User: The target is the pyrroloquinoline quinone biosynthesis peptide chaperone PqqD from Candidatus Melainabacteria bacterium.

Target sequence: MADGLENIVKESVLQMAHGVRLKDDEERQCKLLLMPECIVKLNHSASEVLELVDGNRTIEMIYSELAVRYEDDTLHRDLAEFLMDALSRGWIELKQ

Starting minibinder: RPRFGDWIIIRLEDEESLTRLFDDGEPSEPERAIIRKWYERLRARFSPEAVDRFIDDVSEEIRAR

Backbone model:
């Protein structure tokens, strides 16, 4: 038996979920996640992750790009936790 | 201390929370009037596209003041 969230691997490709739009808000220097019933105001770090979720990058590629910016051995764990949370909330989805 | 946490969720039915997106969360009364004007149009039909336009339209009008 397979649960889509439990089968996420480093080769998985992620994209924005249907009905979700990422908006660059230069005036507020943040990104906004636009959904049918809410807006999510992201912090800088979450914005950096979600702008890499483009339907083409694997999770491993996202990690590799972020690793250039962060010199921290907890990055892999923090990224995995965030992506799983975003998936569970329906912000992003696995590309079929 | 979550690195990717601390996001803020604003429900579109909550006009007051939406006003805090503007002017560092402290819009003046004239700015609130602008926000309220555009919100009347937005609340007729929520969609990501409509919200996108709402944010741009409000921001542009406040900037033009």
């Amino acid at each position: 038996m397979a649960d889509g969230l439990e089968n996420i691997v480093k080769e998985s490709v992620l994209q924005m979920a249907h009905g979700v739009r990422l908006k660059d808000d230069e005036e507020r220097q943040c990104k906004l996640l636009l959904m049918p019933e809410c807006i999510v105001k992201l912090n800088h770090s979450a914005s950096e992750v979600l702008e890499l979720v483009d339907g083409n990058r694997t999770i491993e590629m996202i990690y590799s790009e972020l690793a250039v910016r962060y010199e921290d051995d907890t990055l892999h764990r923090d990224l995995a936790e965030f992506l799983m949370d975003a998936l569970s909330r329906g912000w992003i989805e696995l590309k079929q | 201390r979550p690195r990717f946490g601390d996001w803020i969720i604003i429900r579109l039915e909550d006009e007051e929370s939406l006003t805090r997106l503007f002017d560092d969360g402290e819009p003046s009364e004239p700015e609130r009037a602008i926000i309220r004007k555009w919100y009347e149009r937005l609340r007729a039909r929520f969609s990501p596209e409509a919200v996108d336009r709402f944010i741009d339209d409000v921001s542009e009008e406040i900037r033009a003041r």

Expert: All structures and binding effects here are computed and would need experimental confirmation.

User: The first step swaps binder Arg3 to Tyr, Ile8 to Tyr, Glu49 to Gln and Asp56 to Leu. On the target, Arg3 salt-bridges Asp72 and Asp78, Ile8 pairs backbones with Lys41, Glu49 grazes Arg21, and Asp56 salt-bridges Lys23. Characterise the outcome.

Expert: Predicted binding is greatly impaired. Tyr3 meets target Tyr70 and Tyr8 keeps the backbone bond, but Gln49 and Leu56 make no lasting contact. The lost salt bridges probably outweigh the new packing.

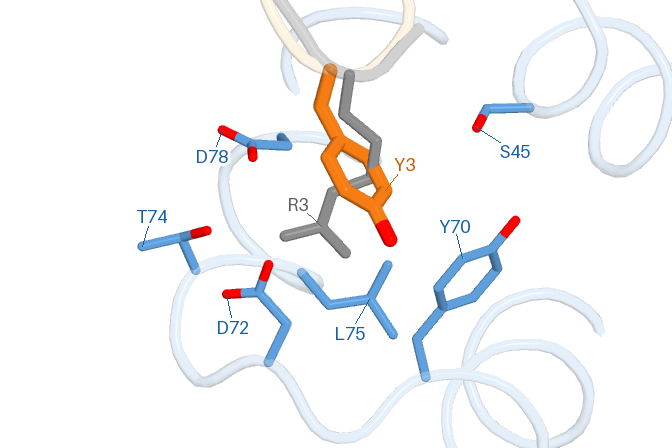
Arg3 to Tyr, old side chain gray and new orange, with target Tyr70, Asp72 and Asp78 in blue. These views use one predicted model apiece and draw its polar contacts as dashes; some don't hold up in repeat predictions, and the text doesn't count them.

User: Binder Ser59, in the third helix, hydrogen-bonds to target Arg28. Is Ser59 to Thr worse than the template, the best design so far?

Expert: Yes, it is predicted to be worse. Threonine only brushes target Glu27 and Arg28; its extra methyl may hinder the hydrogen bond here.

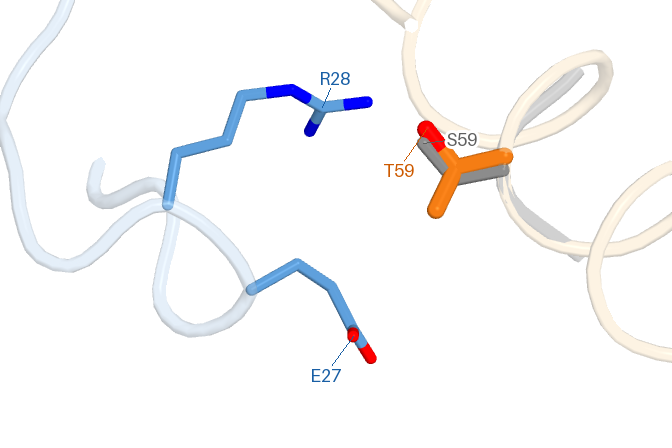
Ser59 to Thr beside target Glu27 and Arg28.

User: Next come Arg3 to Glu, Phe4 to Gln, Pro48 to Ala and Ser59 to Thr. Binder Phe4, in Arg3's loop, nestles among target Val49, Leu75, Leu79 and Phe82; Pro48 rests on target Leu34 through Pro36. Summarise the consequence.

Expert: Modelled binding is reduced. Glu3 and Gln4 hardly reach the target, while Ala48 retains target Leu34 and Thr59 bonds to target Arg28. Reversing a charge beside aspartates and vacating a hydrophobic pocket are the likely costs.

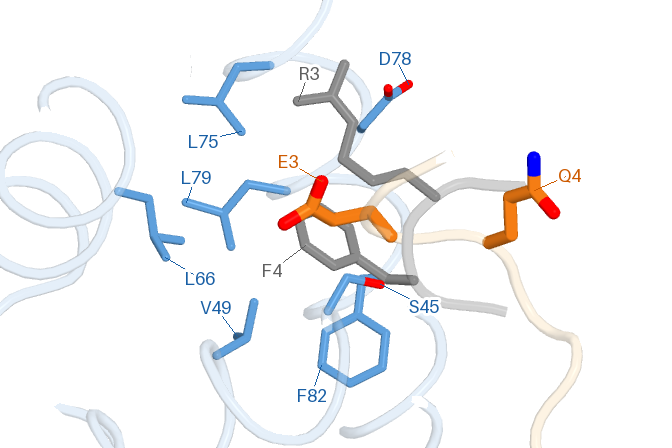
Phe4 to Gln and Arg3 to Glu near target Leu75, Asp78 and Phe82.

User: How about Phe4 to Tyr, Leu12 to Gly, Phe46 to Val and Asp52 to Leu? On the target, Leu12 lies along Glu37 through Ile39, Phe46 grazes Pro36, and Asp52 salt-bridges Arg21 and Lys23.

Expert: Computed binding is severely impaired, and the binder cannot be placed reliably. Losing both packing and charge pairing could explain it, though no swap is isolated.

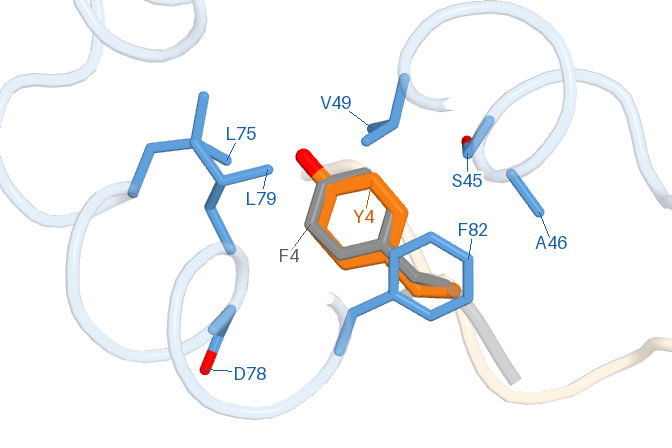
Phe4 to Tyr with target Val49, Leu79 and Phe82.

User: Binder Leu21, in the first helix, touches target Leu32 and makes a backbone hydrogen bond to target Arg28. Is Leu21 to Phe worse?

Expert: No, it is predicted to bind better, and becomes the template. The hydrogen bond goes, but the ring lies against target Arg28, Leu32 and Ile39, probably covering this largely hydrophobic patch more fully.

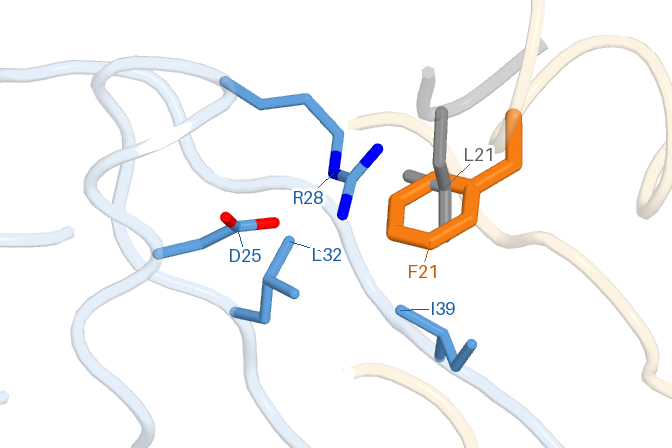
Leu21 to Phe with target Arg28, Leu32 and Ile39.

User: Summarise the effect of Arg1 to Tyr, Arg3 to Thr, Phe4 to Tyr and Ile55 to Gln. Binder Arg1 has no stable partner, Arg3 and Phe4 hold their sites, and Ile55 touches target Lys23, Leu34 and Ile39.

Expert: Expected binding is sharply reduced, with no dependable placement. Threonine cannot replace arginine's salt bridges, and added polarity at positions 4 and 55 may suit their greasy surroundings poorly.

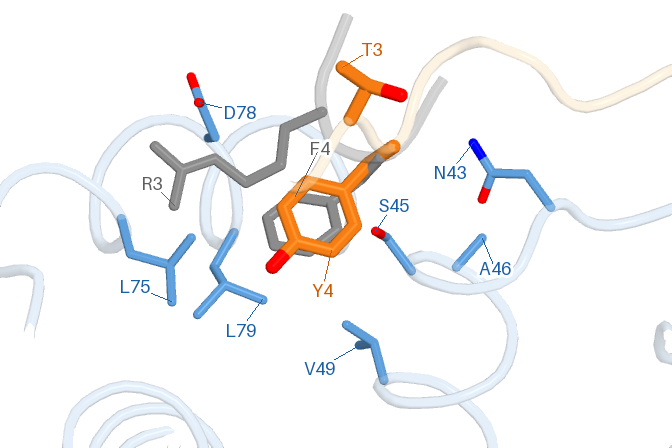
Phe4 to Tyr and Arg3 to Thr near target Val49, Leu75 and Asp78.

User: Characterise Pro2 to Arg, Leu12 to Ala, Phe21 to Leu and Asp52 to Glu. Binder Pro2 is free, Leu12 and Phe21 share target Ile39, and Asp52 bridges target Arg21 and Lys23.

Expert: Predicted binding is greatly impaired. Arg2 skims target Asn43, Ala12 keeps only its backbone bond, Leu21 leaves target Arg28, and Glu52 loses the Lys23 salt bridge. These losses plausibly add up.

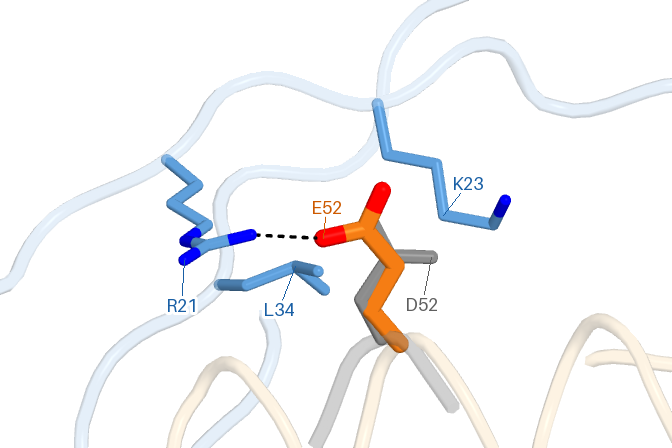
Asp52 to Glu with target Arg21, Lys23 and Leu34.

User: Take Arg11 to Pro, Phe46 to Ile, Pro48 to Ala and Ser59 to Thr. On the target, Arg11 grazes Glu37 and Cys38, Phe46 touches Pro36 and Glu37, Pro48 now meets Gly19 and Arg21, and Ser59 bonds to Arg28. Is this worse?

Expert: No, modelled binding is better, and all four swaps enter the template. Pro11 remains peripheral. On the target, Ile46 keeps Pro36, Ala48 meets Arg21 and Leu34, and Thr59 adds Glu27. Binder Glu13 no longer sits near target Glu37, perhaps easing repulsion, but no single swap can take the credit.

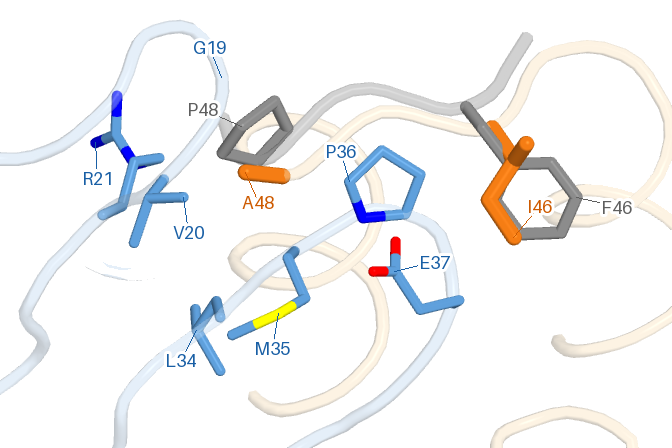
Pro48 to Ala and Phe46 to Ile near target Arg21, Leu34 and Pro36.

User: Binder Thr59 touches target Glu27 and bonds to Arg28. Summarise the consequence of Thr59 to Tyr.

Expert: Computed binding is reduced. Tyrosine keeps both contacts, but binder Phe21 loses target Ile39, suggesting that the bulk disturbs nearby packing.

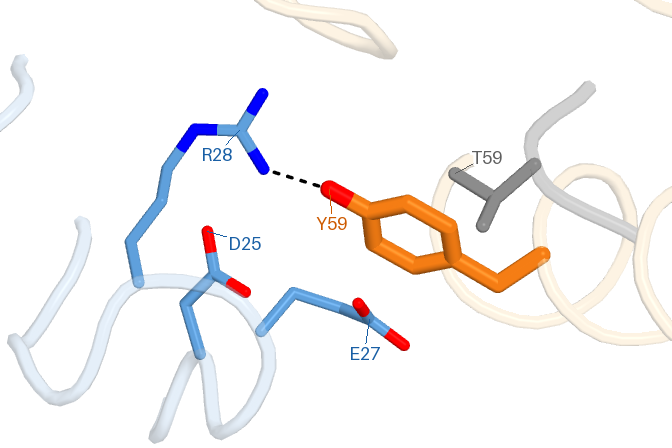
Thr59 to Tyr with target Glu27 and Arg28.

User: Binder Phe22, in the first helix, only brushes target Arg28. Characterise Phe22 to Trp.

Expert: Predicted binding is strongly impaired. Tryptophan adds no contact, while binder Phe21 loses target Ile39 and binder Thr59 loses target Glu27. The larger ring may shift the binder's helices.

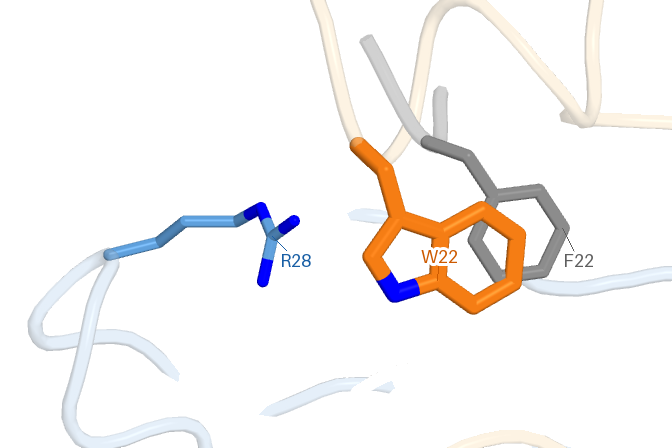
Phe22 to Trp beside target Arg28.

User: Consider Phe4 to Tyr, Trp7 to Tyr, Pro11 to Ala and Phe22 to Tyr. Binder Phe4 fills its pocket, Pro11 and Phe22 are peripheral, and loop residue Trp7 covers target Val40, Leu42, Phe82 and Trp91. Is this worse?

Expert: Yes, far worse by prediction. Tyr7 gains hydrogen bonds to target Asp85 and Arg89, but Tyr4 loses target Leu75; Ala11 and Tyr22 stay peripheral. Burying hydroxyls may cost more than the new bonds repay.

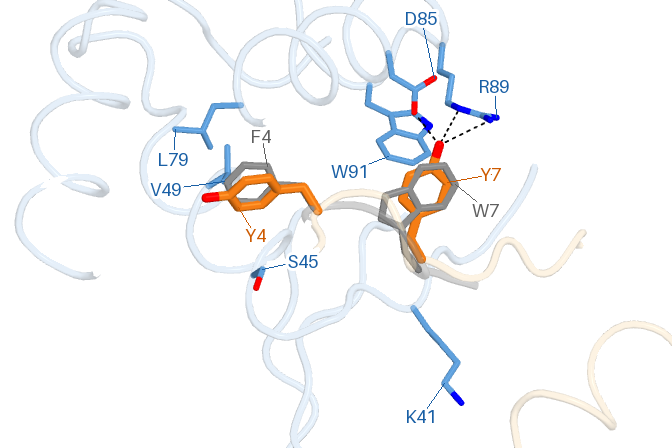
Phe4 to Tyr and Trp7 to Tyr near target Val49, Asp85 and Arg89.

User: Binder Phe21 spans target Arg28, Leu32 and Ile39. Summarise the effect of Phe21 to Asn.

Expert: Expected binding falls steeply, and no trustworthy arrangement emerges. A small polar amide presumably cannot cover the patch as leucine or phenylalanine does.

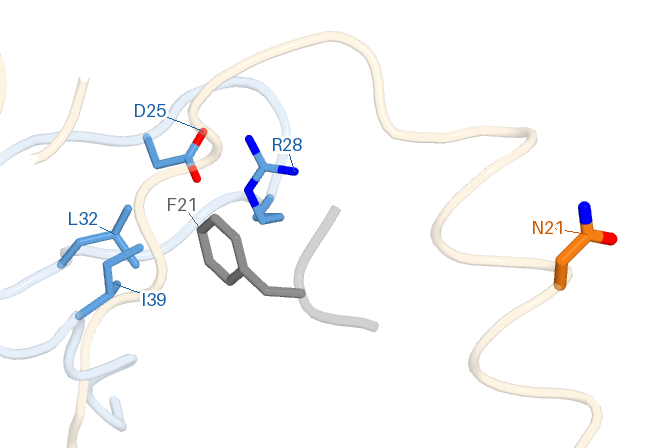
Phe21 to Asn, overlaid on the earlier pose, with target Arg28, Leu32 and Ile39.

User: Characterise Leu12 to Met, Phe22 to Met, Ala48 to Gln and Asp56 to Leu. On the target, Leu12 lines Glu37 through Ile39, Phe22 grazes Arg28, Ala48 meets Arg21 and Leu34, and Asp56 pairs with Lys23.

Expert: Modelled binding is severely impaired, and the binder's position is uncertain. Leucine cannot form Asp56's salt bridge, but the other swaps may matter too.

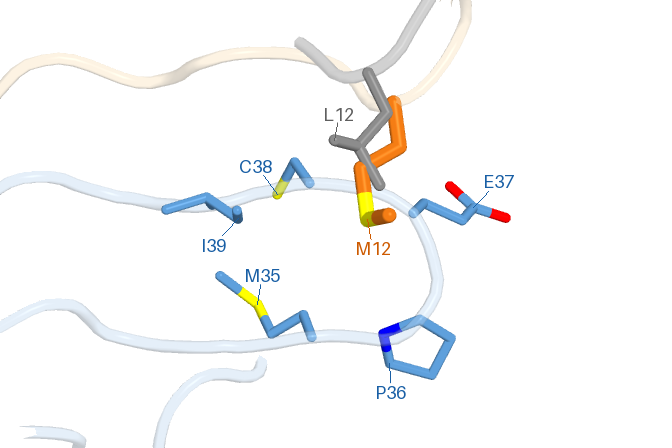
Leu12 to Met with target Glu37, Cys38 and Ile39.

User: Is the variant with Arg3 to Gln, Phe4 to Ser, Ile8 to Gly and Leu42 to Ala worse? The first three hold the target's aspartates, pocket and Lys41 backbone; binder Leu42 has no lasting target contact.

Expert: Yes, it is predicted to be much worse, without a reliable docking. The loop loses charge and hydrophobic bulk, and glycine may loosen the binder's strand.

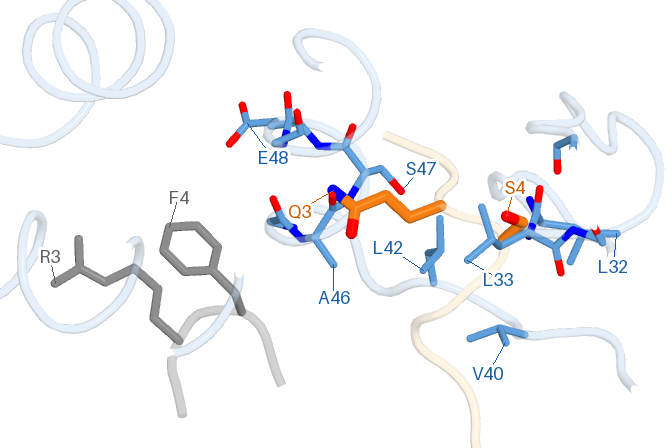
Phe4 to Ser and Arg3 to Gln, overlaid on the earlier pose, with target Leu42, Ser45 and Val49.

User: Binder Ser47, in the loop before the third helix, skims target Pro36. Summarise Ser47 to Arg.

Expert: Computed binding is greatly reduced. Arginine finds no stable partner, binder Ala48 and Val51 lose target Leu34, and Val51 also loses target Ile39. Serine may help cap and position that helix.

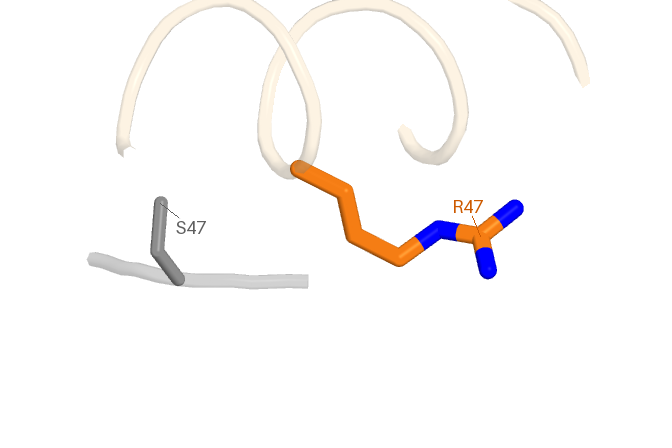
Ser47 to Arg, the old binder overlaid on the new pose, with no target residue close enough to draw.

User: Binder Ala48 starts that helix against target Arg21 and Leu34. Characterise Ala48 to Pro.

Expert: Predicted binding is essentially unchanged, so the template stays. Proline, often tolerated at helix starts, trades target Leu34 for Gly19 and Pro36, apparently an even exchange.

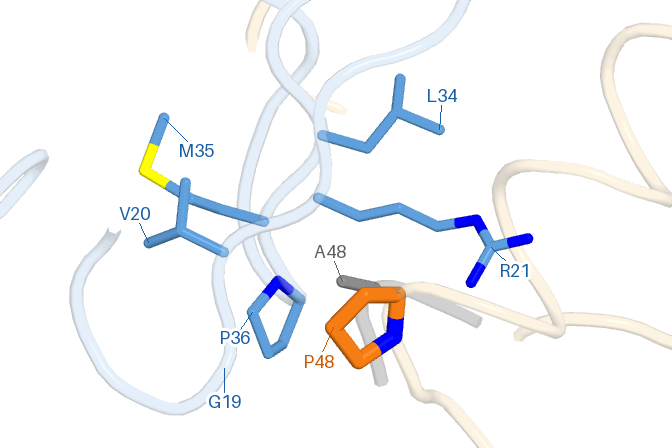
Ala48 to Pro with target Gly19, Arg21 and Pro36.

User: Starting from those same alanine contacts, is Ala48 to Ile worse?

Expert: No, it is predicted to be about equivalent, and alanine stays. Isoleucine also reaches target Gly19, Arg21 and Pro36, suggesting room for various nonpolar side chains.

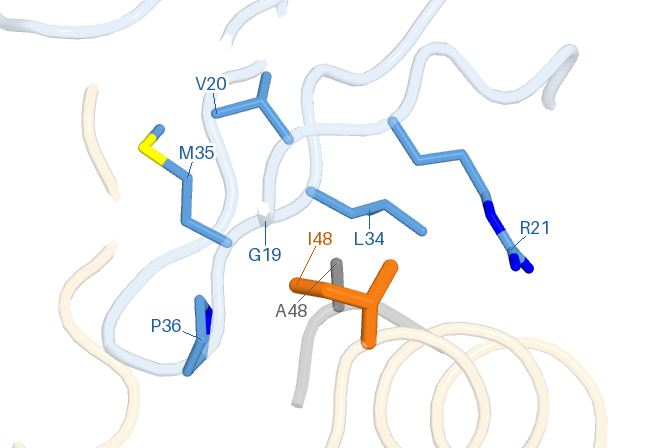
Ala48 to Ile with target Gly19, Arg21 and Pro36.

User: Which design is best overall, and what does this target want?

Expert: The best carries Arg11 to Pro, Leu21 to Phe, Phe46 to Ile, Pro48 to Ala and Ser59 to Thr, and is predicted to bind far better than the start.

Final sequence: RPRFGDWIIIPLEDEESLTRFFDDGEPSEPERAIIRKWYERLRARISAEAVDRFIDDVTEEIRAR

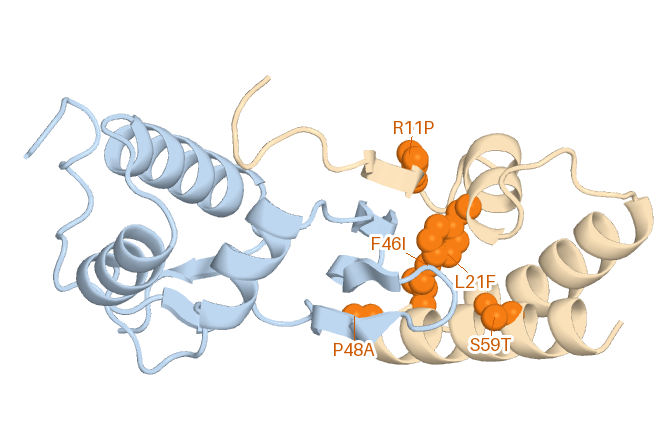
The final complex, target pale blue and binder pale orange, with changed side chains as orange spheres.

The predictions favor a binder whose residues 8, 10 and 12 pair backbones with target Lys41, Ile39 and Glu37. Hydrophobic side chains surround this pairing: binder Phe4 in the pocket, Trp7 beside it, and Leu12, Phe21, Val51 and Ile55 around target Ile39. Complementary charges complete the interface: binder Arg3 with target Asp72 and Asp78, binder Asp52 and Asp56 with target Lys23, and binder Arg63 with target Glu27. Of these, only Phe21 is supported by single swaps; the rest rely on contacts or combined swaps.

Binder position 48 accepts alanine, proline or isoleucine. Position 59 prefers a small hydrogen-bonding residue, with serine beating threonine when compared alone. The predictions favor avoiding asparagine at 21, tryptophan at 22 and arginine at 47 and, less certainly, added polarity at 4 or lost charges at 3, 52 and 56.